Target, the PI3K-RBD domain of human phosphatidylinositol 4,5-bisphosphate 3-kinase catalytic subunit alpha: KGQIIVVIWVIVSPNNDKQKYTLKINHDCVPEQVIAEAIRKKTRSMLLSSEQLKLCVLEYQGKYILKVCGCDEYFLEKYPLSQYKYIRSCIMLGRMPNLMLMA

Starting antibody Fv, with heavy (H:) and light (L:) chains each numbered sequentially: VH: QVQLVQSGAEVKKPGSSVKVSCKASGYTFTDSLINWVRQAPGQGLEYLGIIRVDDDYINYNEKFKGRVTITADKSTSTAYMELSSLRSEDTAVYYCARAATEPTSEYEYRYVWGQGTMVTVSS VL: DVVMTQSPLSLPVTLGQPASISCRSSQSVRFFTGITSLYWFQQRPGQSPRRLIYQASTRDSGVPDRFSGSGSGTDFTLKISRVEAEDVGVYYCMQDRHHPHTFGQGTKLEIK

All structures and effects on binding described here come from computational prediction, not from laboratory measurement.

## Variant 1

What happens with H:L33Y/H:A100Q/H:P103E/L:I35L? Computed binding drops steeply, so the start remains the parent sequence. In that sequence H:L33 rests against target L47 and S49, H:A100 and H:P103 meet target S50, and L:I35 covers target L55 and C56. Larger, more polar heavy-chain residues may fit poorly here, but the variant has no reliable pose to show which change matters.

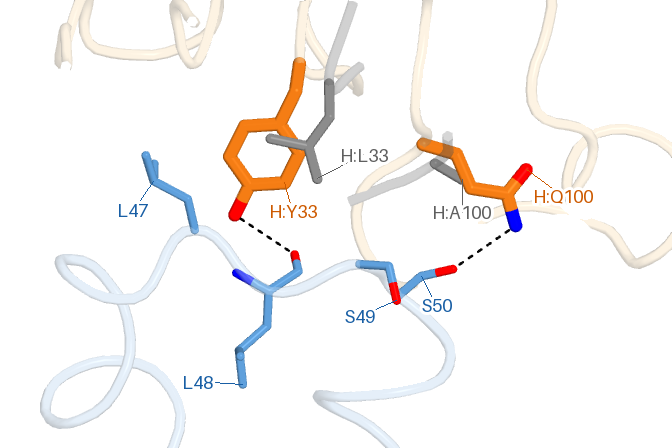
H:L33Y/H:A100Q near target L47 to S50, with old side chains gray, new ones orange and target residues blue. Here and below, any dashes link polar atoms that lie close in one sampled model; some don't hold up in repeat predictions, and the text doesn't count them.

## Variant 2

How does H:L33V/H:D55E/H:A100L/L:Q55F fare? It is predicted to destabilize the complex greatly and is set aside. Glutamate keeps the charge that H:D55 uses in a salt bridge to target R44, but is longer. The other changes alter residues facing target L47, S49, S50 and L55. With the binder's placement uncertain, the cause stays open.

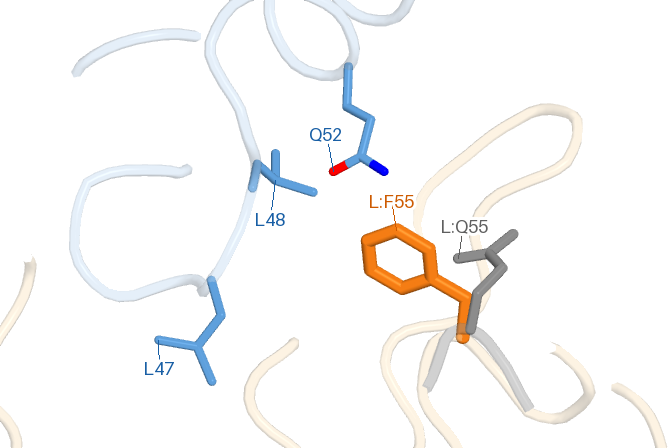
L:Q55F with target L47, L48 and Q52, the old binder overlaid on the new pose.

## Variant 3

What would you expect from H:R52E/H:E102T/H:R110Y/L:S37V? Computed binding falls far below that of the parent sequence. H:R52 sits near the like charge of target R44, yet it also hydrogen-bonds to that residue's backbone and leans on target L47. Valine, meanwhile, cannot make the hydrogen bond from L:S37 to target Q52. Either loss could matter, though no dependable pose confirms it.

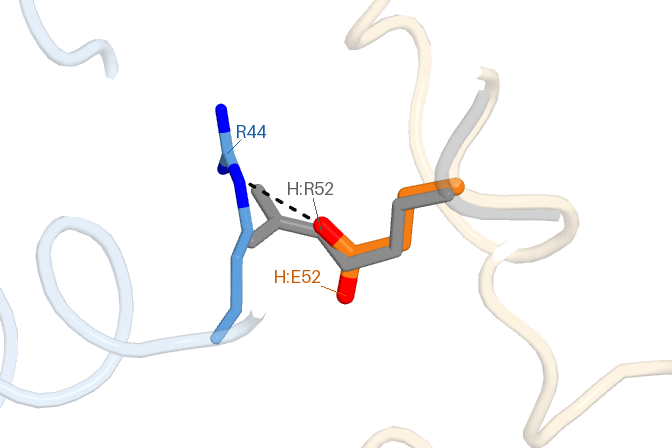
H:R52E with target R44, the old binder overlaid on the new pose.

## Variant 4

And H:R52I/H:E106Y/L:Y39N? This too is predicted to destabilize the complex severely. Isoleucine's side chain cannot hydrogen-bond to the backbone of target R44, and asparagine may be too short to reach target Q52 as L:Y39 does. Both are inferences from the parent sequence, since the new arrangement is unresolved.

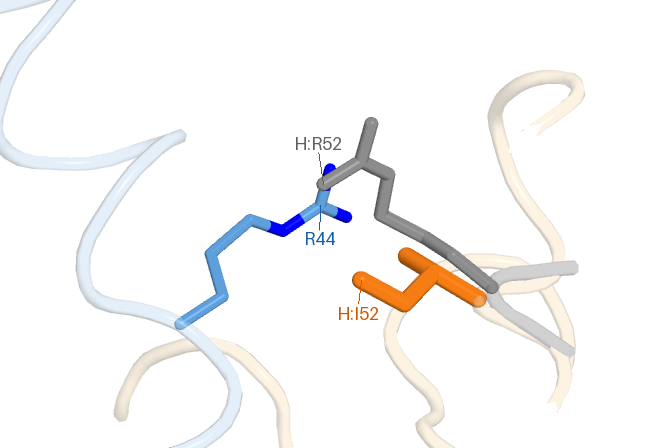
H:R52I with target R44, the old binder superimposed on the new pose.

## Variant 5

Where does H:D55W/L:F31L/L:F32D take us? Computed binding goes sharply down, again without a trustworthy pose. Tryptophan removes a charge that pairs with target R44, while aspartate puts a charge where L:F32 lies against target T43, M46 and C56. That largely nonpolar patch probably suits a carboxylate poorly, though no change is tested alone.

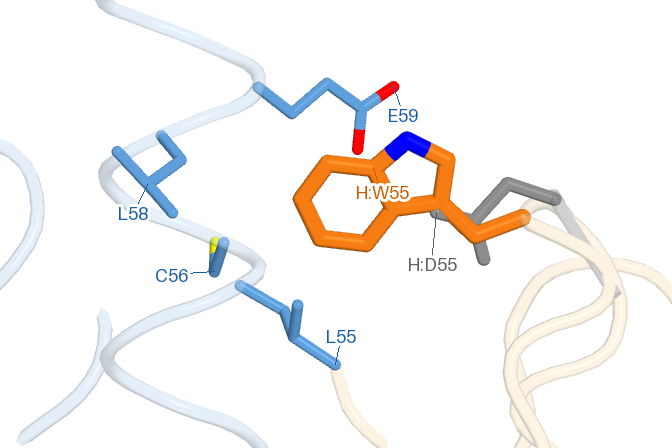
H:D55W with target L55, C56, L58 and E59, the old binder overlaid on the new pose.

## Variant 6

What does H:E102T/H:P103L/L:G34L/L:H99M do? It is predicted to stabilize the complex and becomes the parent sequence. H:T102 forms a backbone hydrogen bond with target S50, which glutamate only grazed. H:L103 trades proline's contact with S50 for target L53 and K54.

L:L34 engages target L55 and E59, where glycine offered little, and L:M99 reaches target L47, where histidine had no lasting contact. Added nonpolar contact plausibly helps, but the credit belongs to the whole set.

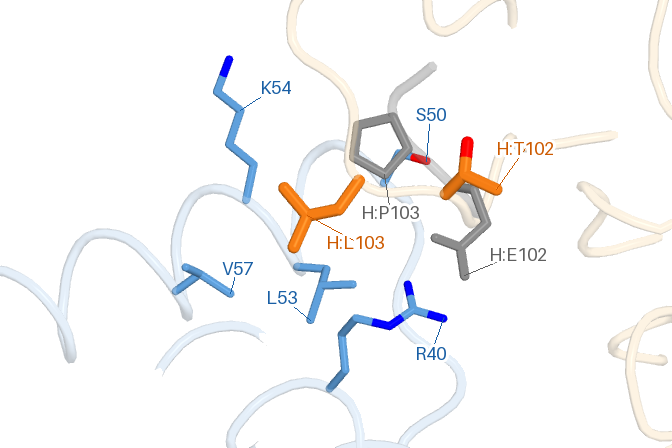
H:P103L/H:E102T with target R40, S50, L53, K54 and V57.

## Variant 7

Does H:T101S/L:F31L/L:I35V make a difference? Computed binding goes up slightly, and these changes are carried forward. H:S101 keeps the backbone hydrogen bond to target S50, and L:V35 still touches target Q52 and L55. L:L31 retains target L48 while exchanging M46 for C56. Elsewhere, H:Y109 gains a hydrogen bond to target K54. Smaller side chains appear sufficient at the changed positions.

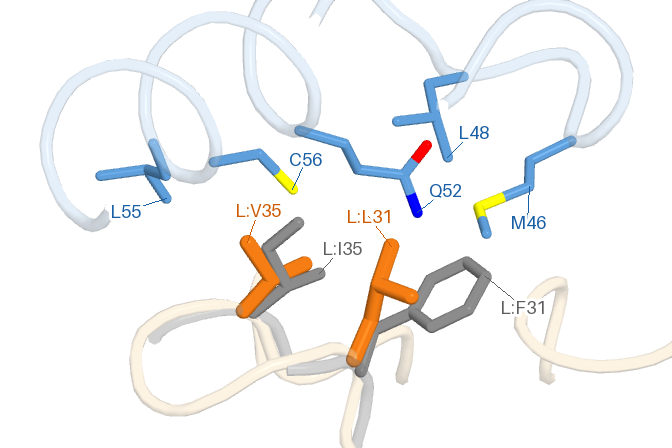
L:I35V/L:F31L with target M46, L48, Q52, L55 and C56.

## Variant 8

Which way does H:S101I/H:E106Y/H:Y109N/L:L34H go? It is predicted to destabilize the complex slightly and is not kept. H:I101 only brushes the target, and the backbone hydrogen bonding between its loop and target S50 thins out. H:N109 bonds to S50 but gives up tyrosine's contacts with target E51 and K54. L:H34 holds target E59 much as leucine does, so the cost may lie in the heavy chain.

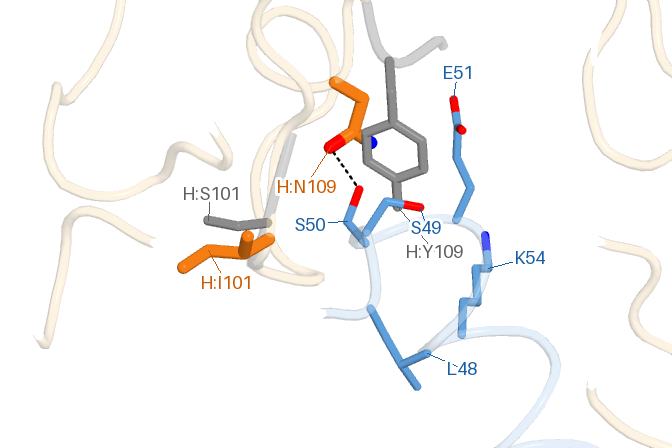
H:Y109N/H:S101I with target L48, S49, S50, E51 and K54.

## Variant 9

What follows from H:D55F/H:S101H/L:M99Y? Computed binding falls a long way. H:F55 lies against target R44 but cannot form aspartate's salt bridge, and H:R52 loses its hold on R44 as well. H:H101 shifts its hydrogen bond from target S50 to the L48 backbone, while L:Y99 adds one to the backbone of target M46. These new bonds apparently fail to offset the losses.

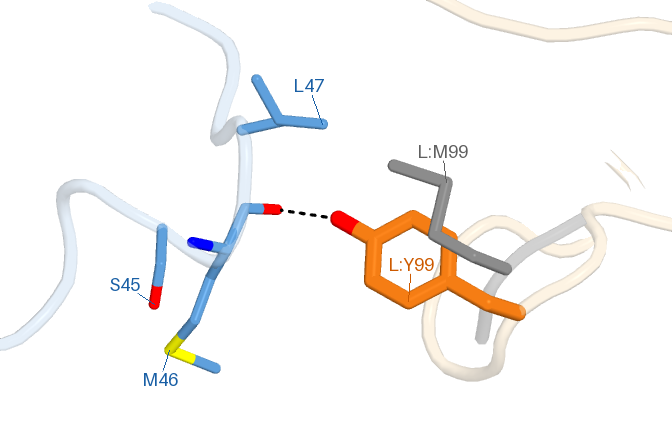
L:M99Y with target S45, M46 and L47.

## Variant 10

What about H:E106Y alone? Computed binding is essentially unchanged, and the parent sequence stays. Neither residue makes a steady contact with the target, which probably explains the tolerance. Nearby, H:S105 gains a hydrogen bond to target S50 as H:Y109 loses one to target K54.

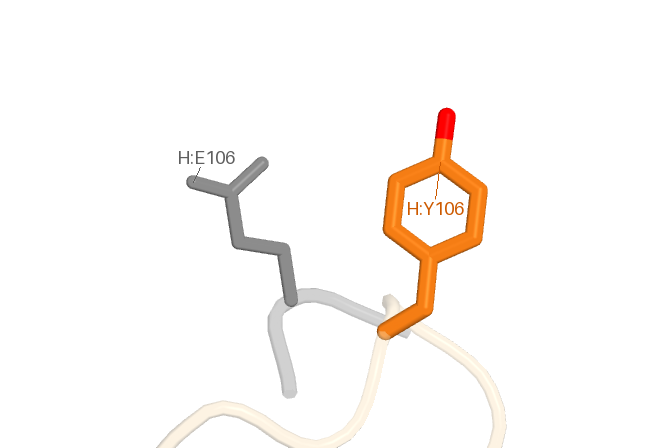
H:E106Y, with the old binder overlaid on the new pose and no target residue near enough to draw.

## Variant 11

How would you place H:A100L/L:L31V/L:M99Y? Predicted stability stays about level, and the changes are not adopted. H:L100 keeps alanine's backbone bonding to target S50, which needs no particular side-chain group. L:V31 meets target M46 instead of L48 and C56. L:Y99 stays on target L47 and bonds to the backbone of S45 and M46, while H:Y109 lets go of target K54. Gains and losses may cancel.

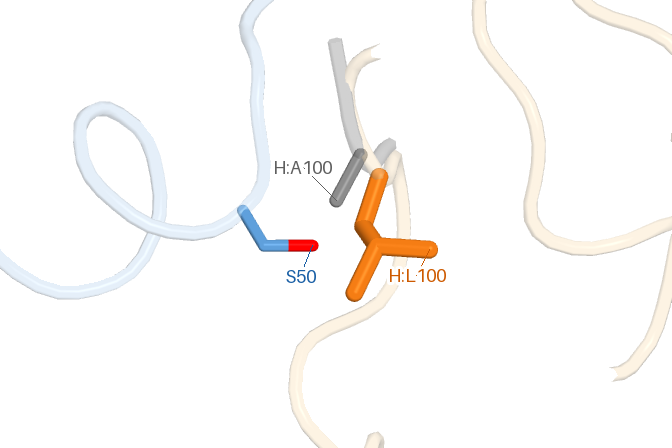
H:A100L with target S50.

## Variant 12

What does an added hydroxyl, L:F32Y, do? Computed binding goes up, giving a new parent sequence. Tyrosine sits against target T43, C56 and Y60 just as phenylalanine does. The gain belongs to this single change, but the contacts do not explain it.

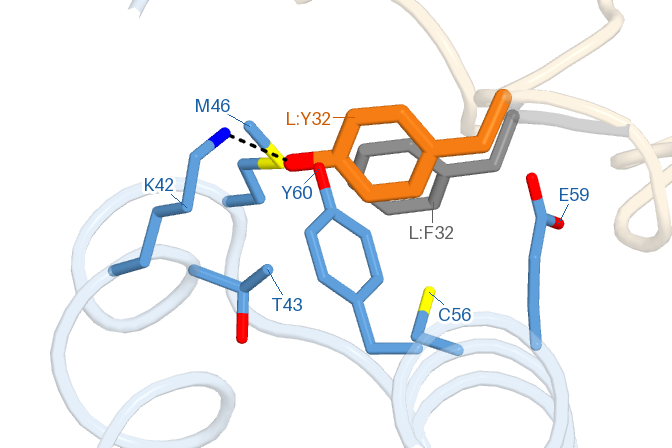
L:F32Y with target K42, T43, M46, C56, E59 and Y60.

## Variant 13

How does the complex respond to H:Y57V/H:N59S/H:L103E/L:L31M? The set is predicted to destabilize it and is dropped. H:E103 gains a salt bridge to target R40 but loses leucine's contact with target V57. H:V57 no longer reaches target S45, L:M31 leaves target C56, and H:S59 remains marginal. Backbone bonding to target S50 also diminishes. The new charge pairing seems not to repay the lost fit.

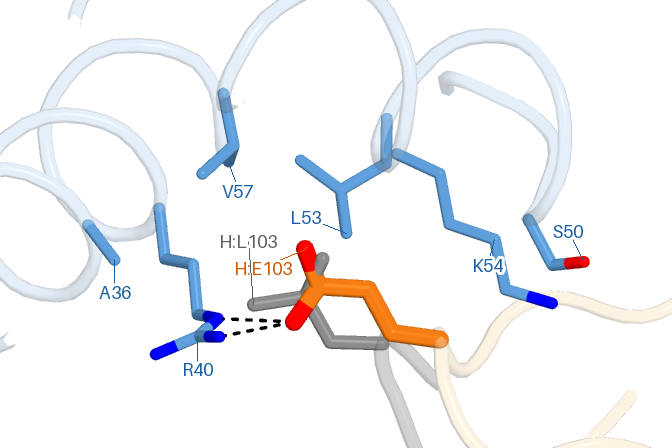
H:L103E with target A36, R40, S50, L53, K54 and V57.

## Variant 14

What happens when L:D96N removes a charge? Computed binding holds roughly steady, and the parent sequence is retained. Asparagine preserves aspartate's hydrogen bond to target Q52, suggesting that a neutral polar partner serves about as well here.

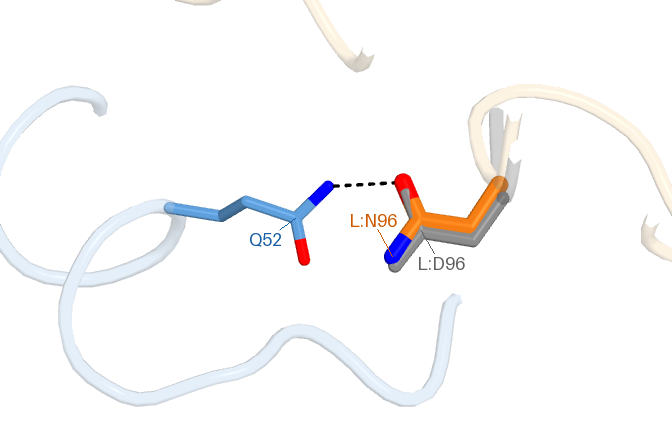
L:D96N with target Q52.

## Variant 15

What do you make of H:Y57I/H:T102E/H:L103P/L:T33N? Computed binding goes down, so the changes are left behind. H:P103 keeps target R40 and L53 but loses K54 and V57, and H:I57 loses target S45. L:N33 keeps a backbone bond to target E59 but lacks threonine's other hydrogen bonds to E59 and K63. H:E102 still bonds to target S50. Reduced coverage of the helices may be responsible, though no change is isolated.

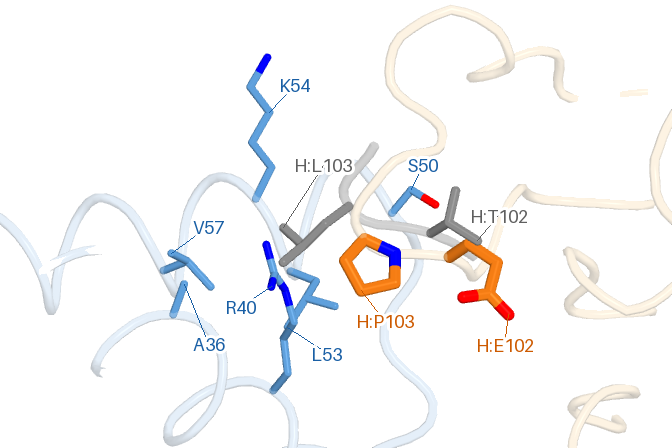
H:L103P/H:T102E with target A36, R40, S50, L53, K54 and V57.

## The resulting design

Variant 12 is the best overall, with computed binding far above the start and a moderately confident predicted interface. It carries H:T101S/H:E102T/H:P103L/L:F31L/L:F32Y/L:G34L/L:I35V/L:H99M.

Its sequence: VH: QVQLVQSGAEVKKPGSSVKVSCKASGYTFTDSLINWVRQAPGQGLEYLGIIRVDDDYINYNEKFKGRVTITADKSTSTAYMELSSLRSEDTAVYYCARAASTLTSEYEYRYVWGQGTMVTVSS VL: DVVMTQSPLSLPVTLGQPASISCRSSQSVRLYTLVTSLYWFQQRPGQSPRRLIYQASTRDSGVPDRFSGSGSGTDFTLKISRVEAEDVGVYYCMQDRHMPHTFGQGTKLEIK

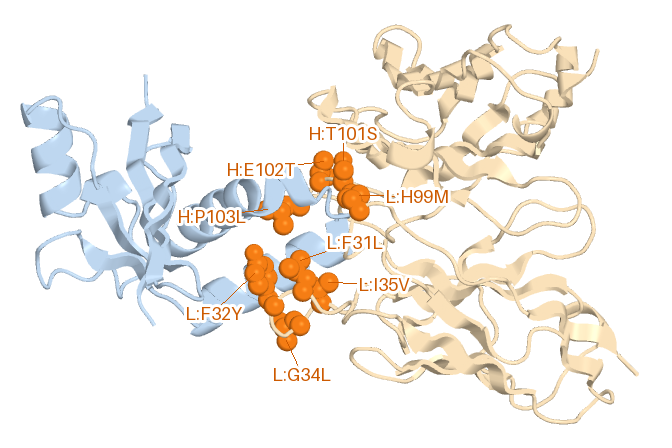
The whole final complex, with the target pale blue, the binder pale orange and side chains that differ from the start as orange spheres.

So what does this target want? The predictions favor nonpolar coverage of its helices and the loop between them: leucine at H:103 against target L53, K54 and V57, aliphatic residues at L:31, L:34 and L:35, and H:L33, H:Y57 and L:M99 around target L47. Most of this is inferred from grouped changes. Only tyrosine at L:32, facing target T43, C56 and Y60, shows a predicted gain by itself.

They also favor keeping the polar anchors: backbone bonds from H:100 to H:102 with target S50, H:R52 at the backbone of target R44, L:T33 at target E59 and K63, and L:R51 paired with target E51. Target Q52 takes hydrogen bonds from L:S37, L:Y39 and either aspartate or asparagine at L:96.

The changes to avoid, judging from combinations that lower computed binding, are replacing H:R52 or H:D55, shrinking H:Y57, stripping the partners of target Q52, charging L:32, and putting glutamate or proline at H:103.